Nanobody substitutions against a bacterial acetyltransferase

The site on this bacterial acetyltransferase posed a problem of mixed chemistry: a binder had to accommodate acidic side chains, which are costly to strip of water, right beside leucines and exposed backbone where two helices meet at a loop. All structures and outcomes here were computed, so every statement about binding is a prediction from a modeled interface.

Target sequence: MGEIERQLAERVRAACVQAALDAYEDAGLSGLCAEGRWEYTIGVLRRLDLEPLLAACAPEESGPEGRRPEGG

Starting nanobody: QVQLQESGGGLVQPGGSLRLSCAASGRSIRNSLASWFRQAPGKEREFVAVASSGNGFRFYADSVQGRFTVSRDDAKNTVYLQMNSLKPEDTAVYYCAIYYTGRSRDREPYWGQGTQVTVSS

This is the structural model for those sequences.
């Protein structure tokens, strides 16, 4: 498995764990019982936006890296 | 830093309907859980319903399930509670509350002043 893929997998796991911890706490503070907290947390995970994670680990497009090492 | 103003309360006959609104100002209600609570005289405040920002999550107390519908319009910065098939036991002051979540989190919810709902003949 390549380095970029491994880094992405680790970032996804970390993001999921953090999102779950935050969601469960937020739901409890908003007044939800345990069943509601679980349902809310799962909903948050199902809708977790992966684009920021993909962008952080993606290879450079036509931007800085593709232009930065100038061919001499 | 968000101010909440409830409206739409009043006197209604059993079986009737009311729509409560909670208008927020000072801060967007995006990235929040918007809840409705109610408190009858001499009783503890109780949870009624909650709606999340953006993902359609809704959750209701058993006593109102099937009769009340919570919704929100984040573009108008407003939360709603549609109350149908009202019963005398629904009589209470209804409060909206906003709890910001995730990276927007504050350590405490923000509360409105409440609006009275009275269900009586």
């Amino acid at each position: 498995m390549g380095e970029i893929e491994r880094q992405l997998a680790e970032r996804v796991r970390a993001a999921c764990v953090q999102a779950a911890l935050d969601a469960y706490e937020d739901a409890g503070l908003s007044g939800l019982c345990a069943e509601g907290r679980w349902e809310y947390t799962i909903g948050v995970l199902r809708r977790l936006d992966l684009e920021p994670l993909l962008a952080a680990c993606a290879p450079e497009e036509s931007g800085p890296e593709g232009r930065r090492p100038e061919g001499g | 830093q968000v101010q909440l103003q409830e409206s739409g309360g009043g006197l209604v006959q059993p079986g009737g309907s009311l729509r409560l609104s909670c208008a927020a100002s000072g801060r967007s209600i995006r990235n929040s859980l918007a809840s409705w609570f109610r408190q009858a005289p001499g009783k503890e405040r109780e949870f009624v319903a909650v709606a999340s920002s953006g993902n359609g999550f809704r959750f209701y107390a058993d006593s109102v399930q099937g009769r009340f519908t919570v919704s929100r319009d984040d573009a108008k910065n407003t939360v709603y509670l549609q109350m149908n098939s009202l019963k005398p036991e629904d009589t209470a002051v209804y409060y909206c509350a906003i709890y910001y979540t995730g990276r927007s989190r504050d350590r405490e919810p923000y509360w409105g002043q409440g609006t009275q709902v009275t269900v009586s003949s």

Numbering runs sequentially along each chain, with no antibody scheme. Every substitution was made in the nanobody's parent sequence, meaning the best design up to that point.

The first candidate combined L33P in CDR1 with F57M in CDR2. L33 had rested against target D26, S30 and Y40, and F57 against target L32, E39 and Y40. Predicted affinity was far lower, and the complex could not be modeled with confidence. Proline may have distorted CDR1, or methionine may have been a poor stand-in for a flat ring; the effects were not separated.

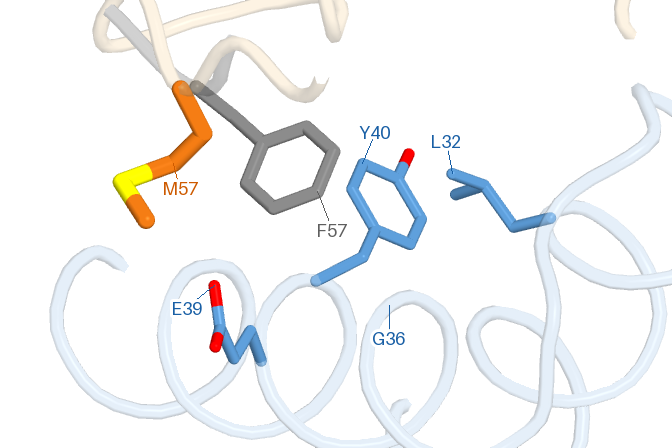
F57M overlaid on the earlier pose near target L32, G36, E39 and Y40, with the old side chain gray, the new one orange and target residues blue. Here and below, any dashes link polar atoms that lie close in one sampled model; the text goes by what most predictions agree on, which may be fewer bonds.

S35K replaced a CDR1 serine that hydrogen-bonded to the backbone of target S30. Predicted affinity fell sharply, and no reliable pose emerged. A long, charged lysine probably could not fit so near the target backbone.

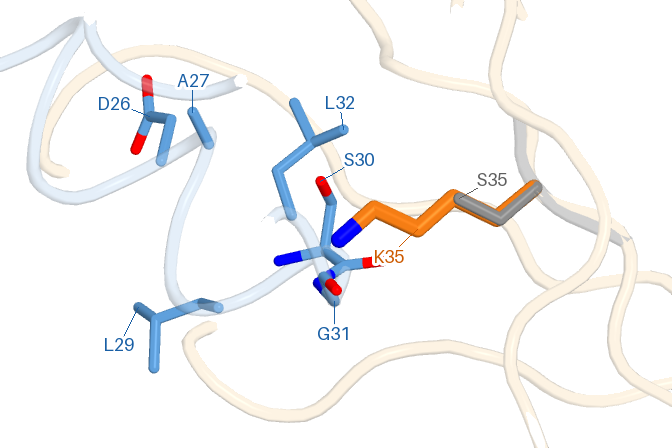
S35K overlaid on the earlier pose, with target D26, A27 and L29 through L32.

N55S shortened a CDR2 residue lying against target R47. Predicted affinity was higher, and this became the parent sequence. Serine kept the contact, while framework F37 newly reached target S30. The smaller residue may have let the nanobody settle differently.

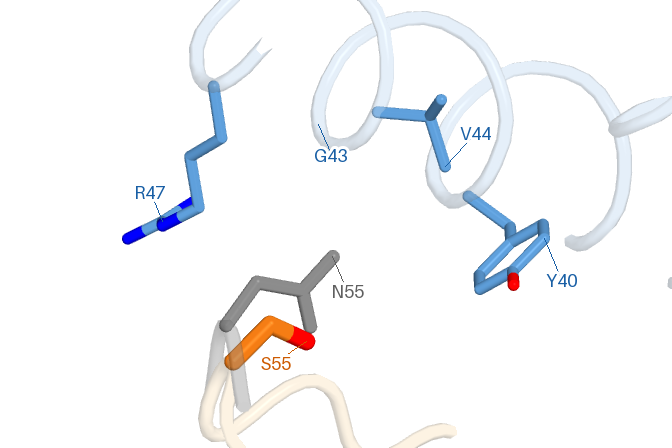
N55S with target Y40, G43, V44 and R47.

Y99V removed a CDR3 tyrosine that hydrogen-bonded to target D26 and touched both D26 and L29. Predicted affinity was much higher, and the substitution was kept. Valine met target D26, L29 and S30, although binder R105 lost its salt bridges to target D22 and D26. A compact nonpolar group apparently fitted this helix face well enough to outweigh the lost polar bonds.

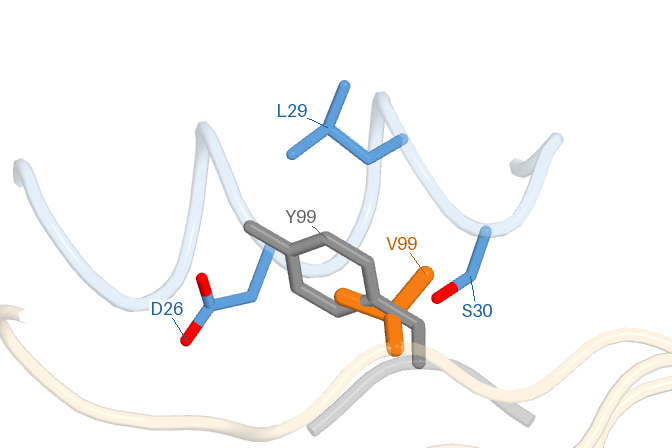
Y99V with target D26, L29 and S30.

S35N and Y100R came together, changing the serine bonded to the target S30 backbone and a CDR3 tyrosine that only grazed target D26. The pair had far lower predicted affinity. Asparagine still hydrogen-bonded to S30 and also pressed against it, while arginine remained marginal to D26. Crowding at position 35 was plausible, but neither change was tested alone.

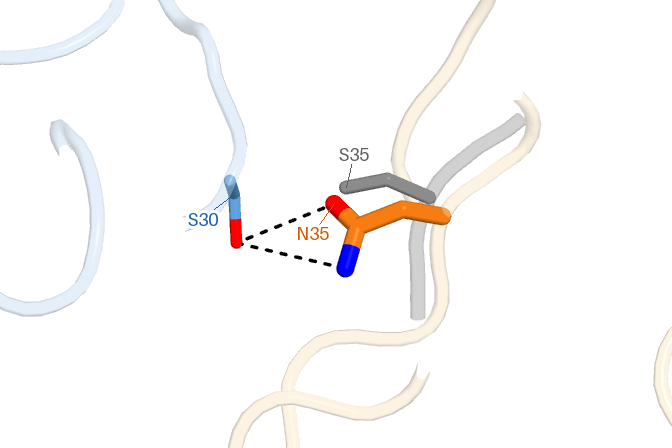
S35N with target S30.

T101V exchanged a hydroxyl for a methyl on a CDR3 residue touching target D26. Predicted affinity was essentially unchanged, and the parent stood. Valine made the same contact, suggesting that the hydroxyl contributed little.

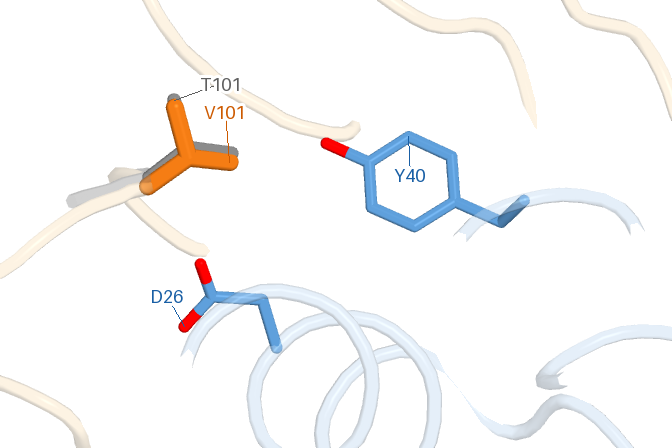
T101V with target D26 and Y40.

R103I and R107Y replaced CDR3 arginines. In the parent, R103 touched target Q18, and R107 formed salt bridges with target D22 and E25. Predicted affinity stayed about level, so neither was kept. Isoleucine found no lasting contact, tyrosine just brushed target L29, and binder G102 lost its backbone hydrogen bond to target D26. Binder R105 regained its salt bridge to D22, perhaps compensating.

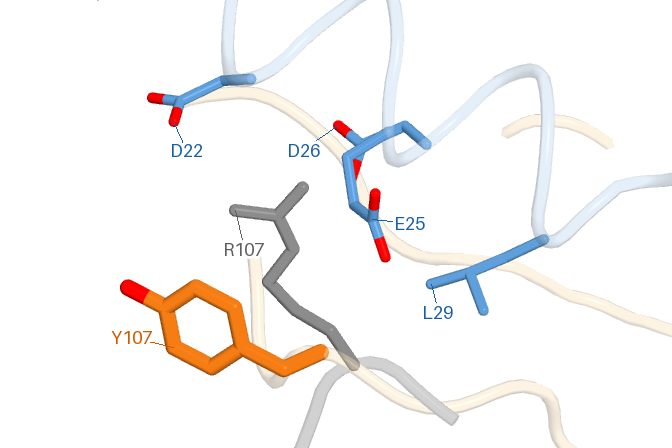
R107Y with target D22, E25, D26 and L29.

L33D put a carboxylate in place of the leucine against target D26, S30 and Y40. The result was far lower predicted affinity, with no dependable pose. Aspartate likely gave up nonpolar packing while repelling D26.

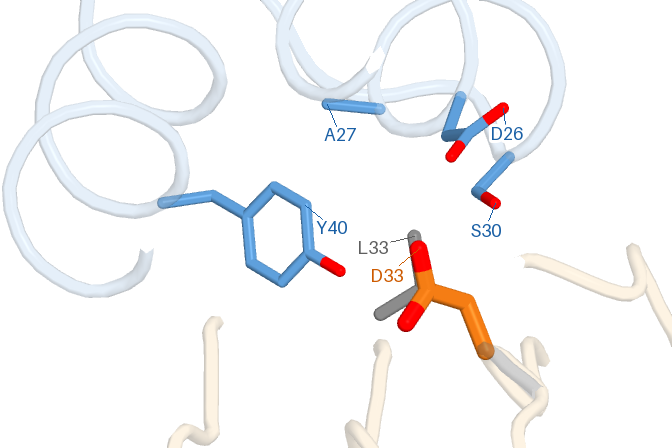
L33D overlaid on the earlier pose, with target D26, A27, S30 and Y40.

A34G trimmed a CDR1 residue with no consistent target contact. Predicted affinity hardly moved, and alanine was retained. Glycine made no steady contact either, as expected for a position outside the interface.

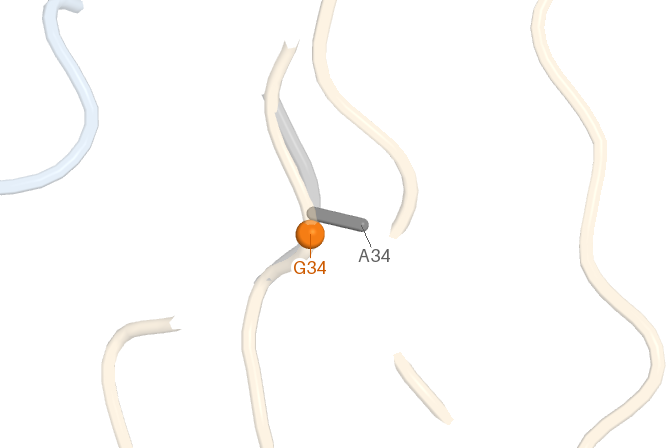
A34G, with no target residue near enough to draw.

S35L placed a bulky nonpolar group where serine bonded to the target S30 backbone. Predicted affinity dropped steeply, and the pose became uncertain. Every candidate with a larger residue here, whether charged, polar or nonpolar, had now fared badly, which pointed to limited space.

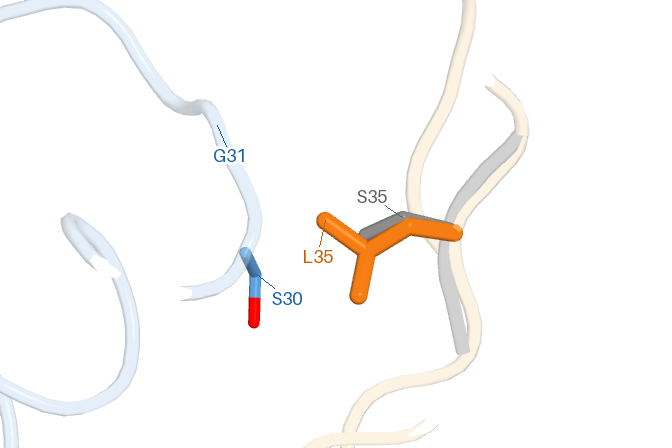
S35L overlaid on the earlier pose, with target S30 and G31.

V99R introduced a positive charge at the valine touching target D26, L29 and S30. Predicted affinity was lower. Arginine formed a salt bridge with D26 but lost S30. Binder R105 gained bridges to target D22 and E25, while R107 lost its E25 bridge and G102 its bond to D26. The new charge pairs apparently did not make up for valine's close fit.

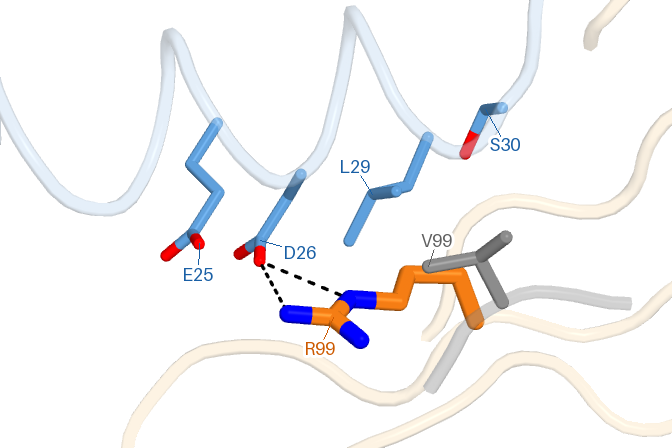
V99R with target E25, D26, L29 and S30.

V99P changed the same valine, set against target D26, L29 and S30, to proline. This gave much lower predicted affinity. Only the L29 contact survived, so being small and nonpolar was seemingly not enough; proline may also have bent the backbone at the base of CDR3.

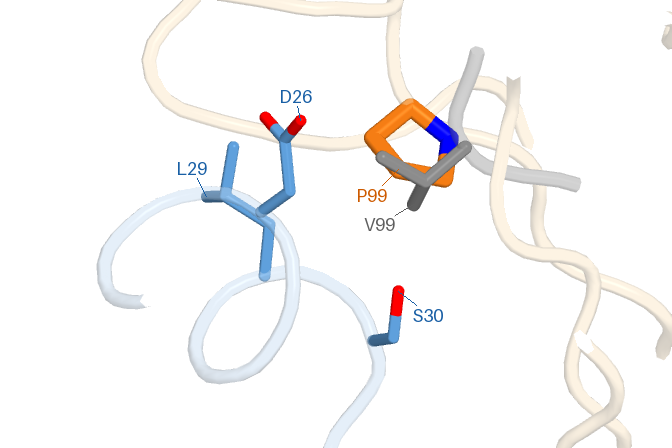
V99P with target D26, L29 and S30.

F59W and R103L were made together. F59 in CDR2 covered target L32, C33, E35, G36 and E39, and R103 touched target Q18. Predicted affinity was higher, and both entered the parent sequence. Tryptophan covered the same residues, and leucine had no stable contact. Binder R105 gained salt bridges to target D22 and E25, while G102 lost its bond to D26. Either the larger ring or a rearranged CDR3 could have been responsible.

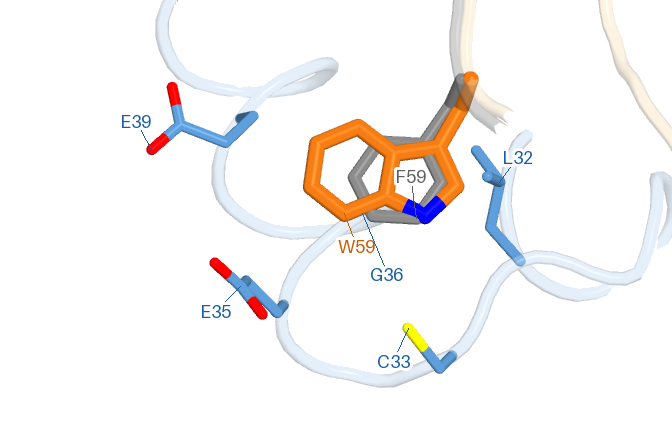
F59W with target L32, C33, E35, G36 and E39.

L33F enlarged the leucine lying against target D26, S30 and Y40. Predicted affinity came out lower. The ring added target A27, and binder R107 packed against target E25, but binder F47 lost target L32 and binder S55 lost target R47. The extra bulk may have levered other parts of the interface apart.

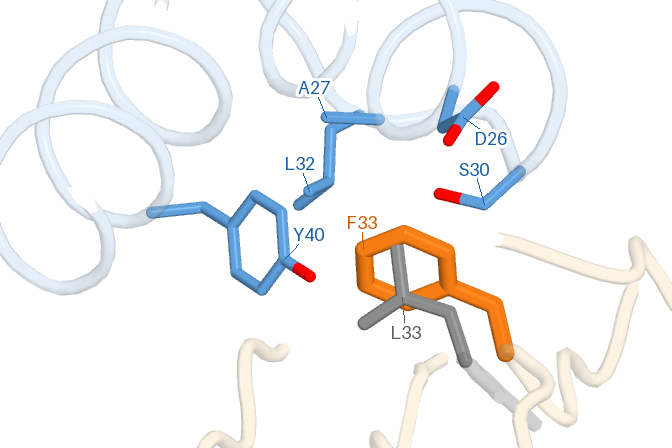
L33F with target D26, A27, S30, L32 and Y40.

W59F reverted the tryptophan covering target L32, C33, E35, G36 and E39. Predicted affinity was about the same, and tryptophan stayed. Phenylalanine reached the same residues. Either ring therefore seemed adequate, suggesting that the earlier gain owed more to R103L, perhaps indirectly through the shape of CDR3.

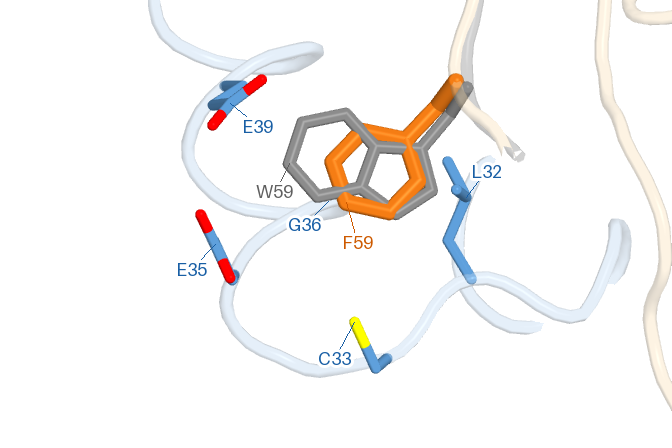
W59F with target L32, C33, E35, G36 and E39.

V50H altered a CDR2 valine in contact with target L32. Predicted affinity was far lower, and no trustworthy pose was found. A larger, polar ring probably disrupted the nonpolar packing around that leucine.

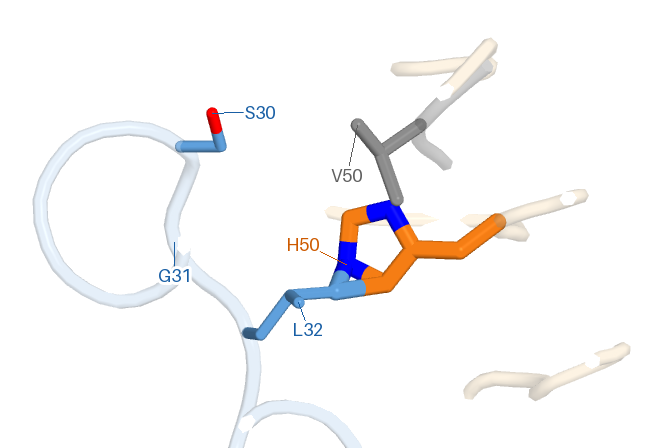
V50H overlaid on the earlier pose, with target S30, G31 and L32.

R105K and R107V changed the arginines facing the acidic helix, where R105 had salt bridges to target D22, E25 and D26, and R107 to E25. Predicted affinity declined. Lysine held no steady contact, valine only skimmed target L29, and binder P109 picked up L29. Losing the bridges was the likely cost, though it could not be assigned to either substitution alone.

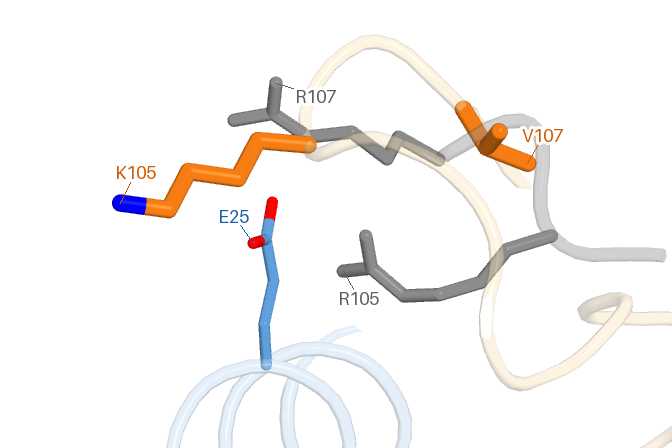
R105K and R107V near target E25, with the old binder overlaid on the new pose.

G54L added a side chain at a CDR2 glycine with no regular target contact. Predicted affinity showed no real change, and the parent stood. Leucine also stayed clear of the target, presumably leaving the interface undisturbed.

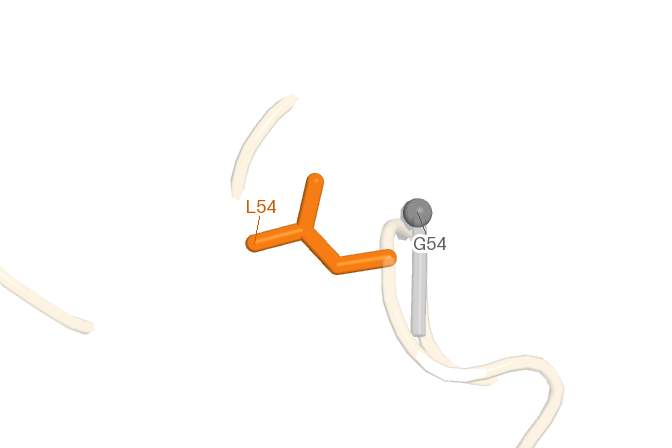
G54L, with no target residue within drawing range.

The best design overall carried N55S, F59W, Y99V and R103L. Its interface was modeled with confidence, and its predicted affinity was far higher than that of the starting nanobody.

Final sequence: QVQLQESGGGLVQPGGSLRLSCAASGRSIRNSLASWFRQAPGKEREFVAVASSGSGFRWYADSVQGRFTVSRDDAKNTVYLQMNSLKPEDTAVYYCAIVYTGLSRDREPYWGQGTQVTVSS

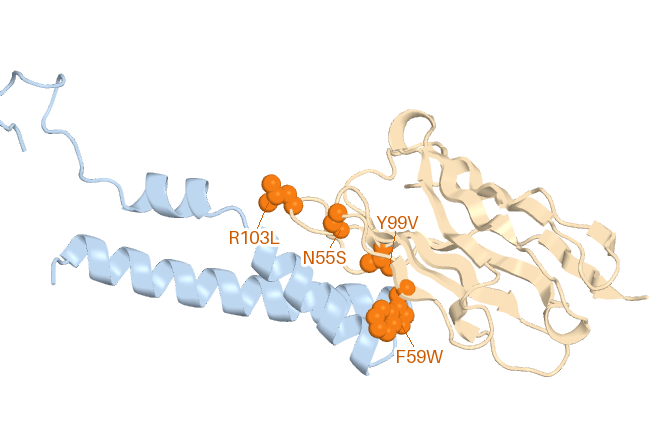
The final complex, with the target pale blue, the nanobody pale orange and side chains that differ from the start as orange spheres.

Overall, the predictions favored a close, largely nonpolar fit around target L29 through C33. On the binder, this meant leucine at 33 against target D26, S30 and Y40, a small serine at 35 bonded to the S30 backbone, and a compact valine at 99. Binder V50 and the aromatic F47, F57 and W59 surrounded target L32, with phenylalanine serving about as well at 59. Serine was preferred to asparagine at 55, facing target R47. Positive charge suited the acidic patch of target D22, E25 and D26 when supplied by binder R105, supported by R107.

The predictions disfavored larger residues at binder positions 35 and 50, an acid or a bulky ring at 33, and tyrosine, arginine or proline at 99. They also argued against replacing R105 and R107 together. The substitutions tried at 34, 54 and 101 were tolerated but brought no predicted gain.